User: The target is the flagellar export chaperone FliS from Domibacillus: MNRKQAREMYVQNAIATASPVEMASLLLQESIKCMKKAKVSMEGSNRFEQNLHLKRAQQCIMEIVPFLNEKTKEGQSVSIVYRRINAMLVEANVKSDLVLIDEAERMVSSLYQAWQDSRKPQ

The starting binder is a nanobody, numbered sequentially along its chain: QVQLVESGGGLVQAGGSLRLSCAASRSISGIDAMGWYRQAPGKQRELVADISSRGSTIYADSVKGRFTIARDNAKNTAYLQMNSLKPEDTAVYYCNAEKLGRGIIQLWGQGTQVTVSS

Here is the predicted structure of the unmutated complex.
């Protein structure tokens, strides 16, 4: 098993056994890693890898949405943020726009920090 | 208390134009993005247009080429120029502002009605 396959298997297994909060944190981390890989691919003009990494980042972002409680105002507001990030990644892929990816990464990093804070003992 | 205040909505004939404005009631440091969402009766609120502090724009496919978003960062004001309006554009339009920190803080306007008659 090569290094790439081992990493993908590890991430998938962790998600399958994690609590909803821990699962969201892992998905946000994976999305950030994919955005960084997409930026490298974009700088190297590798459109195939750019598309692969951005679609994976989008998948990670959108997998969180079903776990949000959209019956509340808070859940609806957070869902809108995730959908906006997805729209940013789509546009960045179409335009090969590094600035949009960087902005999306900043947003995801802010969300990741909020999820990390929610796991702290009170 | 910071409020977003929308203006410029109303009734217009198909093919017409409207310009929406959204301003913060007080100066807010560090607004990372401002945008417009819309909601028609019985539908979910959808993104119409968004603009970052760096000027990067996003448009819904349904409005590309017809709507233009602009922003005055110094005044924390966003503008939405809506041209070639269609009855399908009829909705309540909401201004949004986002600030990044430990999480994402969202500010919403009260909404302004846009009605496009055939």
């Amino acid at each position: 098993m090569n290094r790439k396959q081992a990493r993908e298997m590890y991430v998938q297994n962790a998600i399958a056994t994690a609590s909803p909060v821990e699962m969201a944190s892992l998905l946000l981390q994976e999305s950030i890693k994919c955005m960084k890989k997409a930026k490298v691919s974009m700088e190297g003009s590798n459109r195939f890898e750019q598309n692969l990494h951005l679609k994976r980042a989008q998948q990670c972002i959108m997998e969180i949405v079903p776990f949000l409680n959209e019956k509340t105002k808070e859940g609806q507001s957070v869902s809108i943020v995730y959908r906006r990030i997805n729209a940013m990644l789509v546009e960045a892929n179409v335009k090969s726009d590094l600035v949009l990816i960087d902005e999306a990464e900043r947003m995801v990093s802010s969300l990741y920090q909020a999820w990390q804070d929610s796991r702290k003992p009170q | 208390q910071v409020q977003l205040v929308e203006s410029g909505g109303g009734l217009v004939q198909a093919g017409g134009s409207l310009r929406l404005s959204c301003a913060a009631s007080r100066s807010i440091s560090g607004i990372d993005a401002m945008g417009w969402y819309r909601q028609a009766p019985g539908k979910q609120r959808e993104l119409v247009a968004d603009i970052s502090s760096r000027g990067s724009t996003i448009y819904a496919d349904s409005v590309k080429g017809r709507f233009t978003i602009a922003r005055d960062n110094a005044k924390n004001t966003a503008y939405l120029q809506m041209n070639s309006l269609k009855p399908e554009d009829t909705a309540v339009y909401y201004c949004n502002a986002e600030k990044l920190g430990r999480g994402i803080i969202q500010l919403w306007g009260q909404g302004t009605q846009v009605t496009v008659s055939s």

Advisor: All structures and binding effects here are model predictions, so experiments might show something different.

User: Will aspartate in place of the binder's Leu100 let it engage the target more strongly?

Advisor: No, far less strongly, by prediction. This CDR3 leucine rests against the target's Arg106 and Met107, and with aspartate no reliable binding pose emerges. A short, charged side chain probably cannot replace that nonpolar contact.

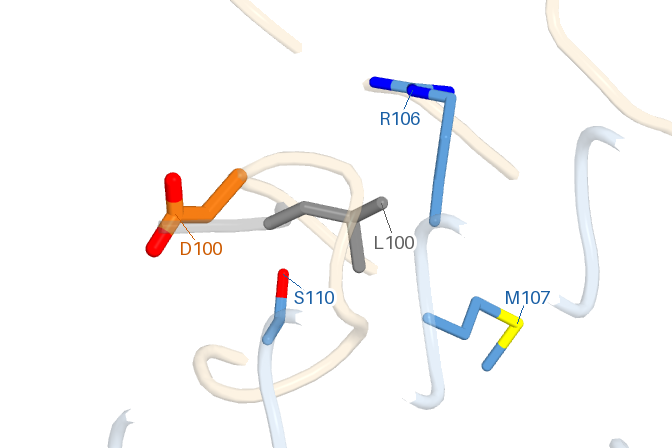
Aspartate in place of Leu100, overlaid on the earlier pose near Arg106 and Met107, with the old side chain gray, the new one orange and target residues blue. Each close-up shows one of several predicted models, with close polar atoms joined by dashes; only those that persist from model to model count as bonds in the text.

User: Is arginine in place of the binder's Leu100 a gain-of-affinity mutation?

Advisor: No, predicted affinity drops sharply, again without a dependable pose. Since both charges fare badly, the patch around the target's Met107 appears to want a hydrophobic partner.

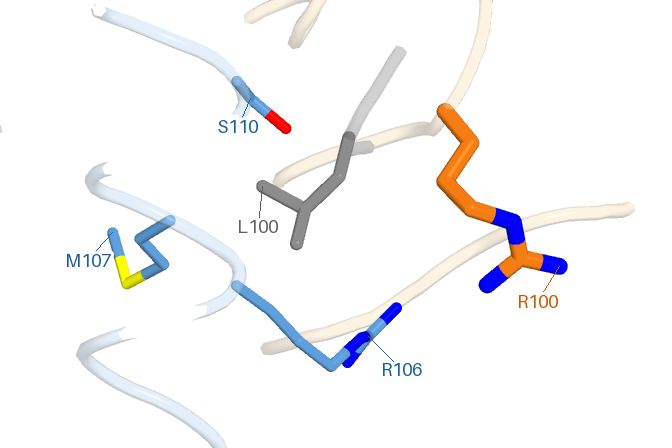
Arginine in place of Leu100, overlaid on the earlier pose near the target's Arg106 and Met107.

User: Tell me what alanine in place of the binder's Ser56 does to affinity.

Advisor: It lowers predicted affinity greatly. The CDR2 serine touches the target's Leu100, while the alanine design has no convincing placement. That contact does not explain why losing a hydroxyl costs so much.

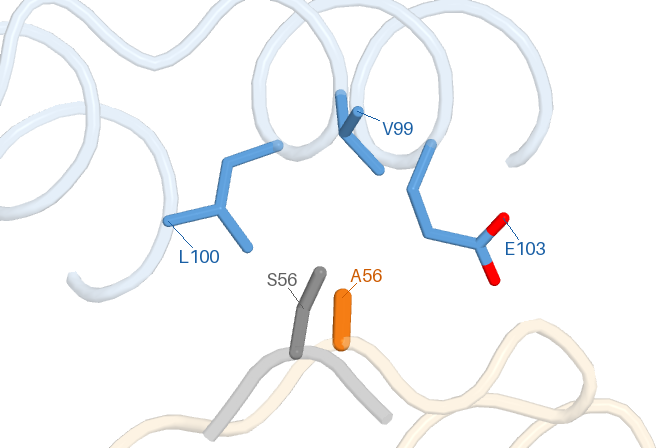
Alanine in place of Ser56, near the target's Val99, Leu100 and Glu103.

User: Will leucine in place of the binder's Arg102 strengthen binding?

Advisor: No, modelled binding is much weaker, and the pose is uncertain. In CDR3, Arg102 lies against the target's Gln113 and forms a salt bridge with Asp117. Losing that bridge plausibly outweighs any relief from repulsion by the target's nearby Lys120.

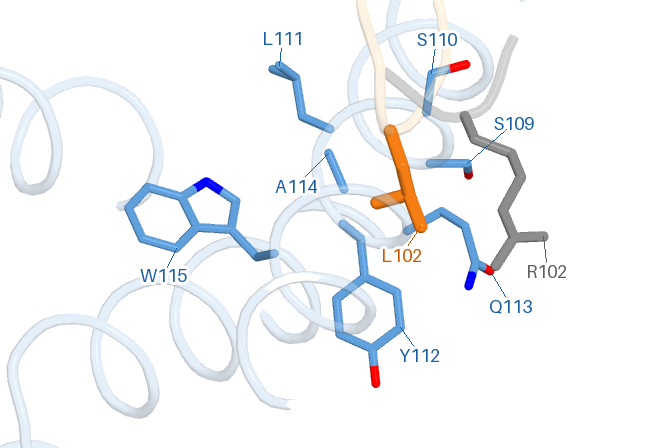
Leucine in place of Arg102, overlaid on the earlier pose near the target's Gln113 and Ala114.

User: Is leucine in place of the binder's Ile104 a gain for affinity?

Advisor: No, it brings a large predicted loss. This CDR3 isoleucine nestles against the target's Met107 and Leu111, whereas leucine yields no trustworthy pose. Both are hydrophobic, so the position of the branch may matter.

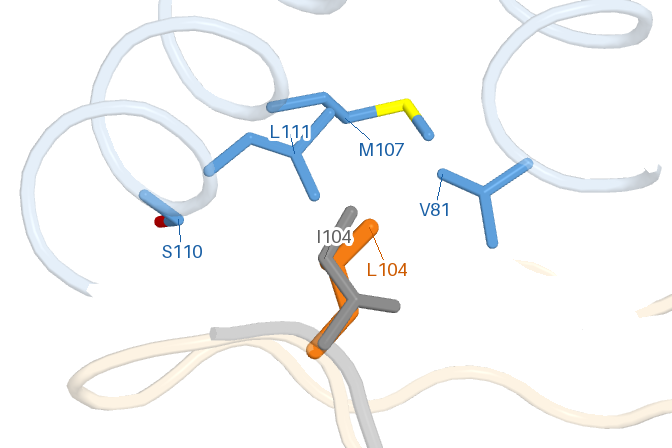
Leucine in place of Ile104, near the target's Met107 and Leu111.

User: What does glutamate in place of the binder's Asp32 do to affinity?

Advisor: It lowers computed affinity. Either acid in this CDR1 position pairs with the target's Arg106, but with glutamate the binder's Gly101 loses its backbone hydrogen bond to the target's Ser110. The longer side chain may shift how CDR3 sits.

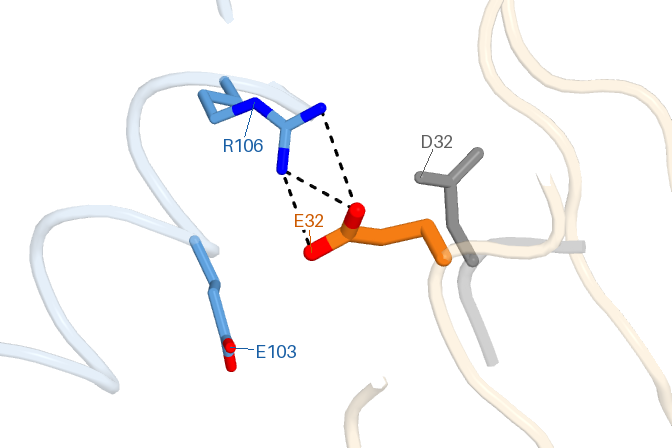
Glutamate in place of Asp32, near the target's Glu103 and Arg106.

User: Will aspartate in place of the binder's Ser56 give stronger engagement?

Advisor: No, far weaker engagement is expected. Where serine touches the target's Leu100, aspartate leaves the binder without a settled pose. Repulsion from the target's Asp97 and Glu103 could contribute. The starting design remains the incumbent.

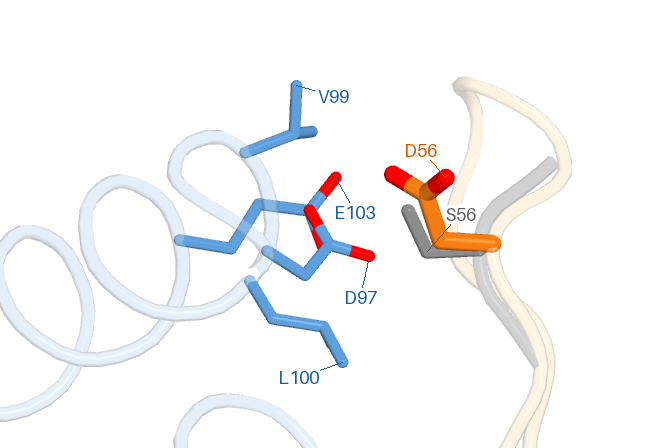
Aspartate in place of Ser56, overlaid on the earlier pose near the target's Asp97, Leu100 and Glu103.

User: Is leucine in place of the binder's Glu98 a gain-of-affinity mutation?

Advisor: Yes, predicted affinity improves, making this the incumbent. The CDR3 glutamate forms a salt bridge with the target's Arg84; leucine gives that up but still lies against Arg84 and also reaches Met107. The binder's Asn96 now hydrogen-bonds to Arg84, and its Gln106 to the backbone of the target's Ser77. Nonpolar packing seems more valuable here than charge, perhaps because the binder's Asp50 already pairs with Arg84.

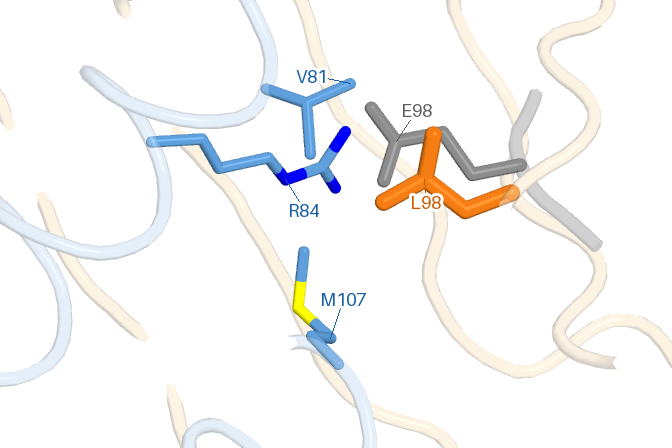
Leucine in place of Glu98, near the target's Val81, Arg84 and Met107.

User: Tell me what threonine in place of the binder's Ser52 does to affinity.

Advisor: It leaves predicted affinity about unchanged. In the incumbent, this CDR2 serine only grazes the target's Glu103. Threonine hydrogen-bonds to it and packs against it, without evident benefit, so serine stays.

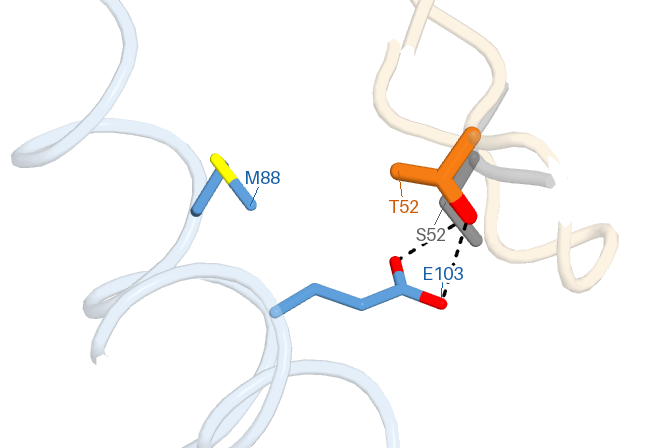
Threonine in place of Ser52, near the target's Met88 and Glu103.

User: Will alanine in place of the binder's Gly103 tighten binding?

Advisor: No, computed binding is far weaker. The CDR3 glycine makes a backbone-to-backbone hydrogen bond with the target's Ser110, while alanine keeps no consistent contact. The loop may need a conformation or close approach that a methyl group hinders.

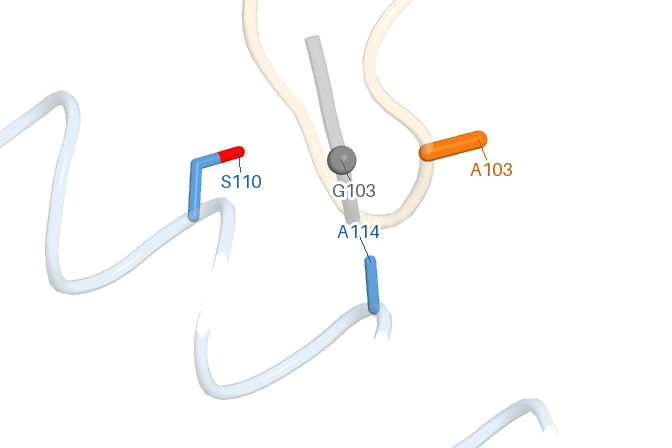
Alanine in place of Gly103, near the target's Ser110 and Ala114.

User: Do glutamate in place of the binder's Asp50 and tryptophan in place of its Gly101 together improve affinity?

Advisor: No, they reduce predicted affinity. In CDR2, glutamate keeps aspartate's packing and salt bridge with the target's Arg84. In CDR3, tryptophan merely brushes the target's Ser110, losing glycine's backbone hydrogen bond. That loss is a possible cause, but neither mutation is tested separately.

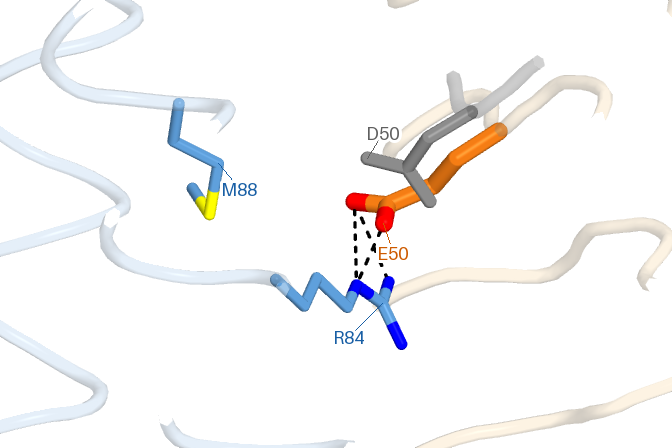
Glutamate in place of Asp50, near the target's Arg84 and Met88.

User: What does arginine in place of the binder's Ser56 do to affinity?

Advisor: It raises modelled affinity, and this design, which retains Leu98, becomes the incumbent. Serine touches only the target's Leu100; arginine stretches along Leu100, Val99 and Asp97, forming a salt bridge with the last. A long chain with a positive tip seems suited to hydrophobic residues bordered by an acid.

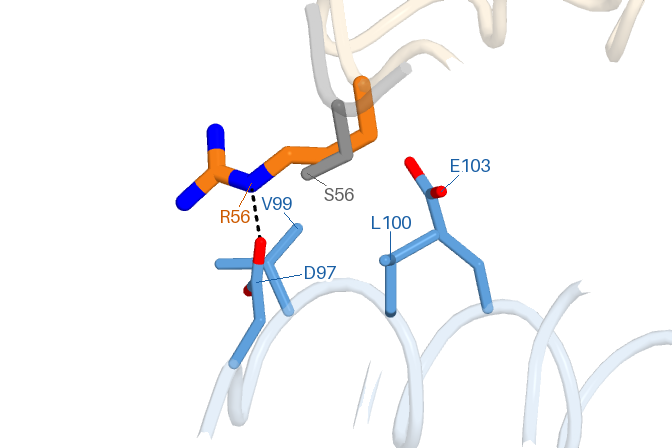
Arginine in place of Ser56, near the target's Asp97, Val99 and Leu100.

User: Will histidine in place of the binder's Arg56 let it engage more strongly?

Advisor: No, less strongly in the prediction. Histidine still meets the target's Val99 and Leu100 but loses Asp97, and the binder's Arg54 stops packing against the target's Glu103. Histidine is shorter and mostly neutral, suggesting that arginine's reach and charge matter.

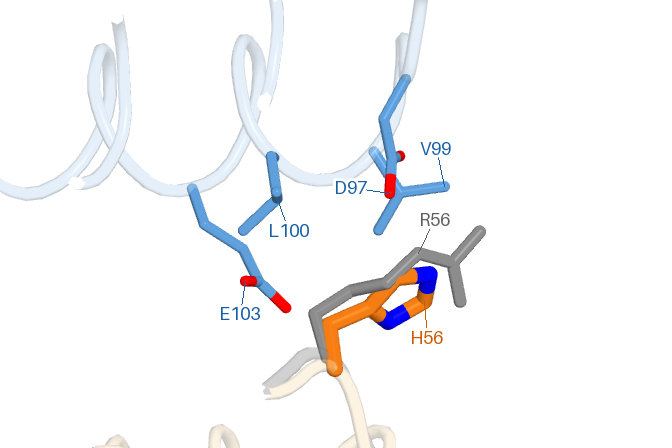
Histidine in place of Arg56, near the target's Asp97, Val99 and Leu100.

User: Is arginine in place of the binder's Ser53 a gain for affinity?

Advisor: No, predicted affinity is essentially unchanged. Neither side chain holds a lasting target contact from this CDR2 position, and the binder's Arg54 loses its packing on the target's Glu103 at no apparent cost. The incumbent stands.

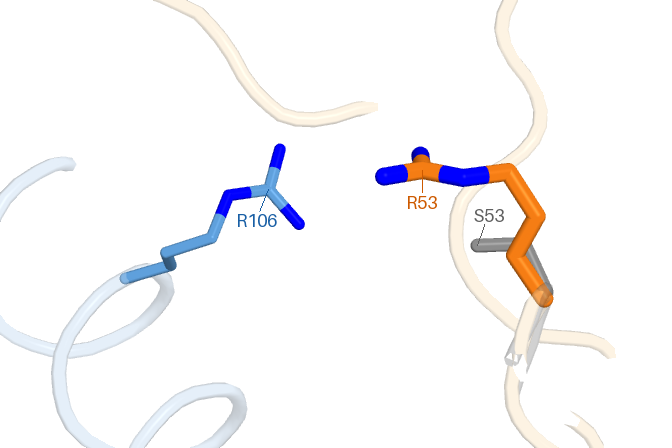
Arginine in place of Ser53, near the target's Arg106.

User: Tell me what threonine in place of the binder's Ser52 does now that Arg56 is present.

Advisor: It leaves expected affinity about the same, and is not kept. Serine already hydrogen-bonds to the target's Glu103 here. Threonine preserves that bond and adds packing, while the backbone of the binder's Arg54 also bonds to Glu103. Extra contacts evidently need not bring a gain.

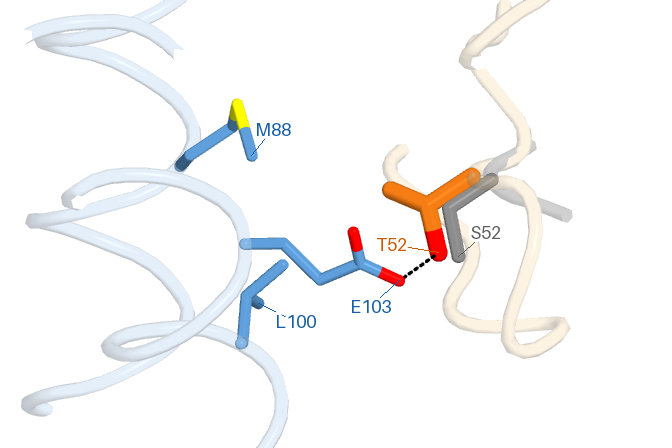
Threonine in place of Ser52, near the target's Met88, Leu100 and Glu103.

User: Will valine in place of the binder's Ala33, together with threonine in place of its Ser52, give stronger engagement?

Advisor: Yes, stronger by prediction, and both mutations enter the incumbent. In CDR1, alanine scarcely reaches the target's Arg84, whereas valine packs against Arg84 and Met107. Threonine again bonds to and rests on the target's Glu103, which also gains hydrogen bonds from the binder's Ser53 and Arg54. The binder's Leu98 picks up the target's Val81, though some contacts disappear, including the bond from the binder's Gly101 to Ser110. Since threonine alone changes little, valine probably drives the gain by filling space, but it may need threonine alongside.

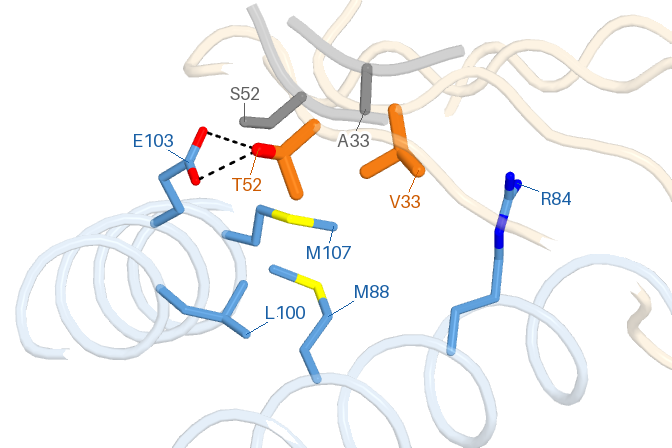
Valine in place of Ala33 and threonine in place of Ser52, near the target's Arg84, Glu103 and Met107.

User: Which design is best overall, and what does this target want from a binder?

Advisor: The best carries Val33, Thr52, Arg56 and Leu98, and is predicted to bind far better than the start: QVQLVESGGGLVQAGGSLRLSCAASRSISGIDVMGWYRQAPGKQRELVADITSRGRTIYADSVKGRFTIARDNAKNTAYLQMNSLKPEDTAVYYCNALKLGRGIIQLWGQGTQVTVSS

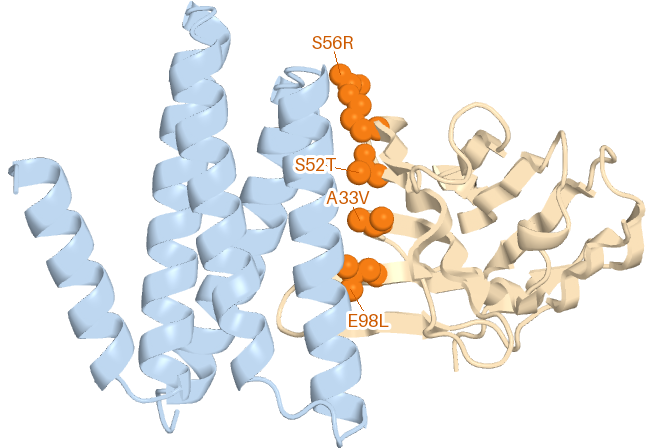
The final complex, with the target pale blue, the binder pale orange and side chains that differ from the start as orange spheres.

The predictions favor hydrophobic side chains at binder positions 33, 98, 100 and 104, covering the target's helical surface around Val81, Met107, Leu111 and the stem of Arg84. Around that core, they favor matched polar partners: the binder's Asp32 with the target's Arg106, Asp50 with Arg84, Arg56 with Asp97, and serine or threonine at 52 with Glu103.

They also favor keeping the binder's Arg102, although its salt bridge is absent from the final model, and its Gly103. In the binder, they argue against charge at 100, leucine at 104, glutamate at 32, alanine, aspartate or histidine at 56, and the combination of Glu50 with Trp101.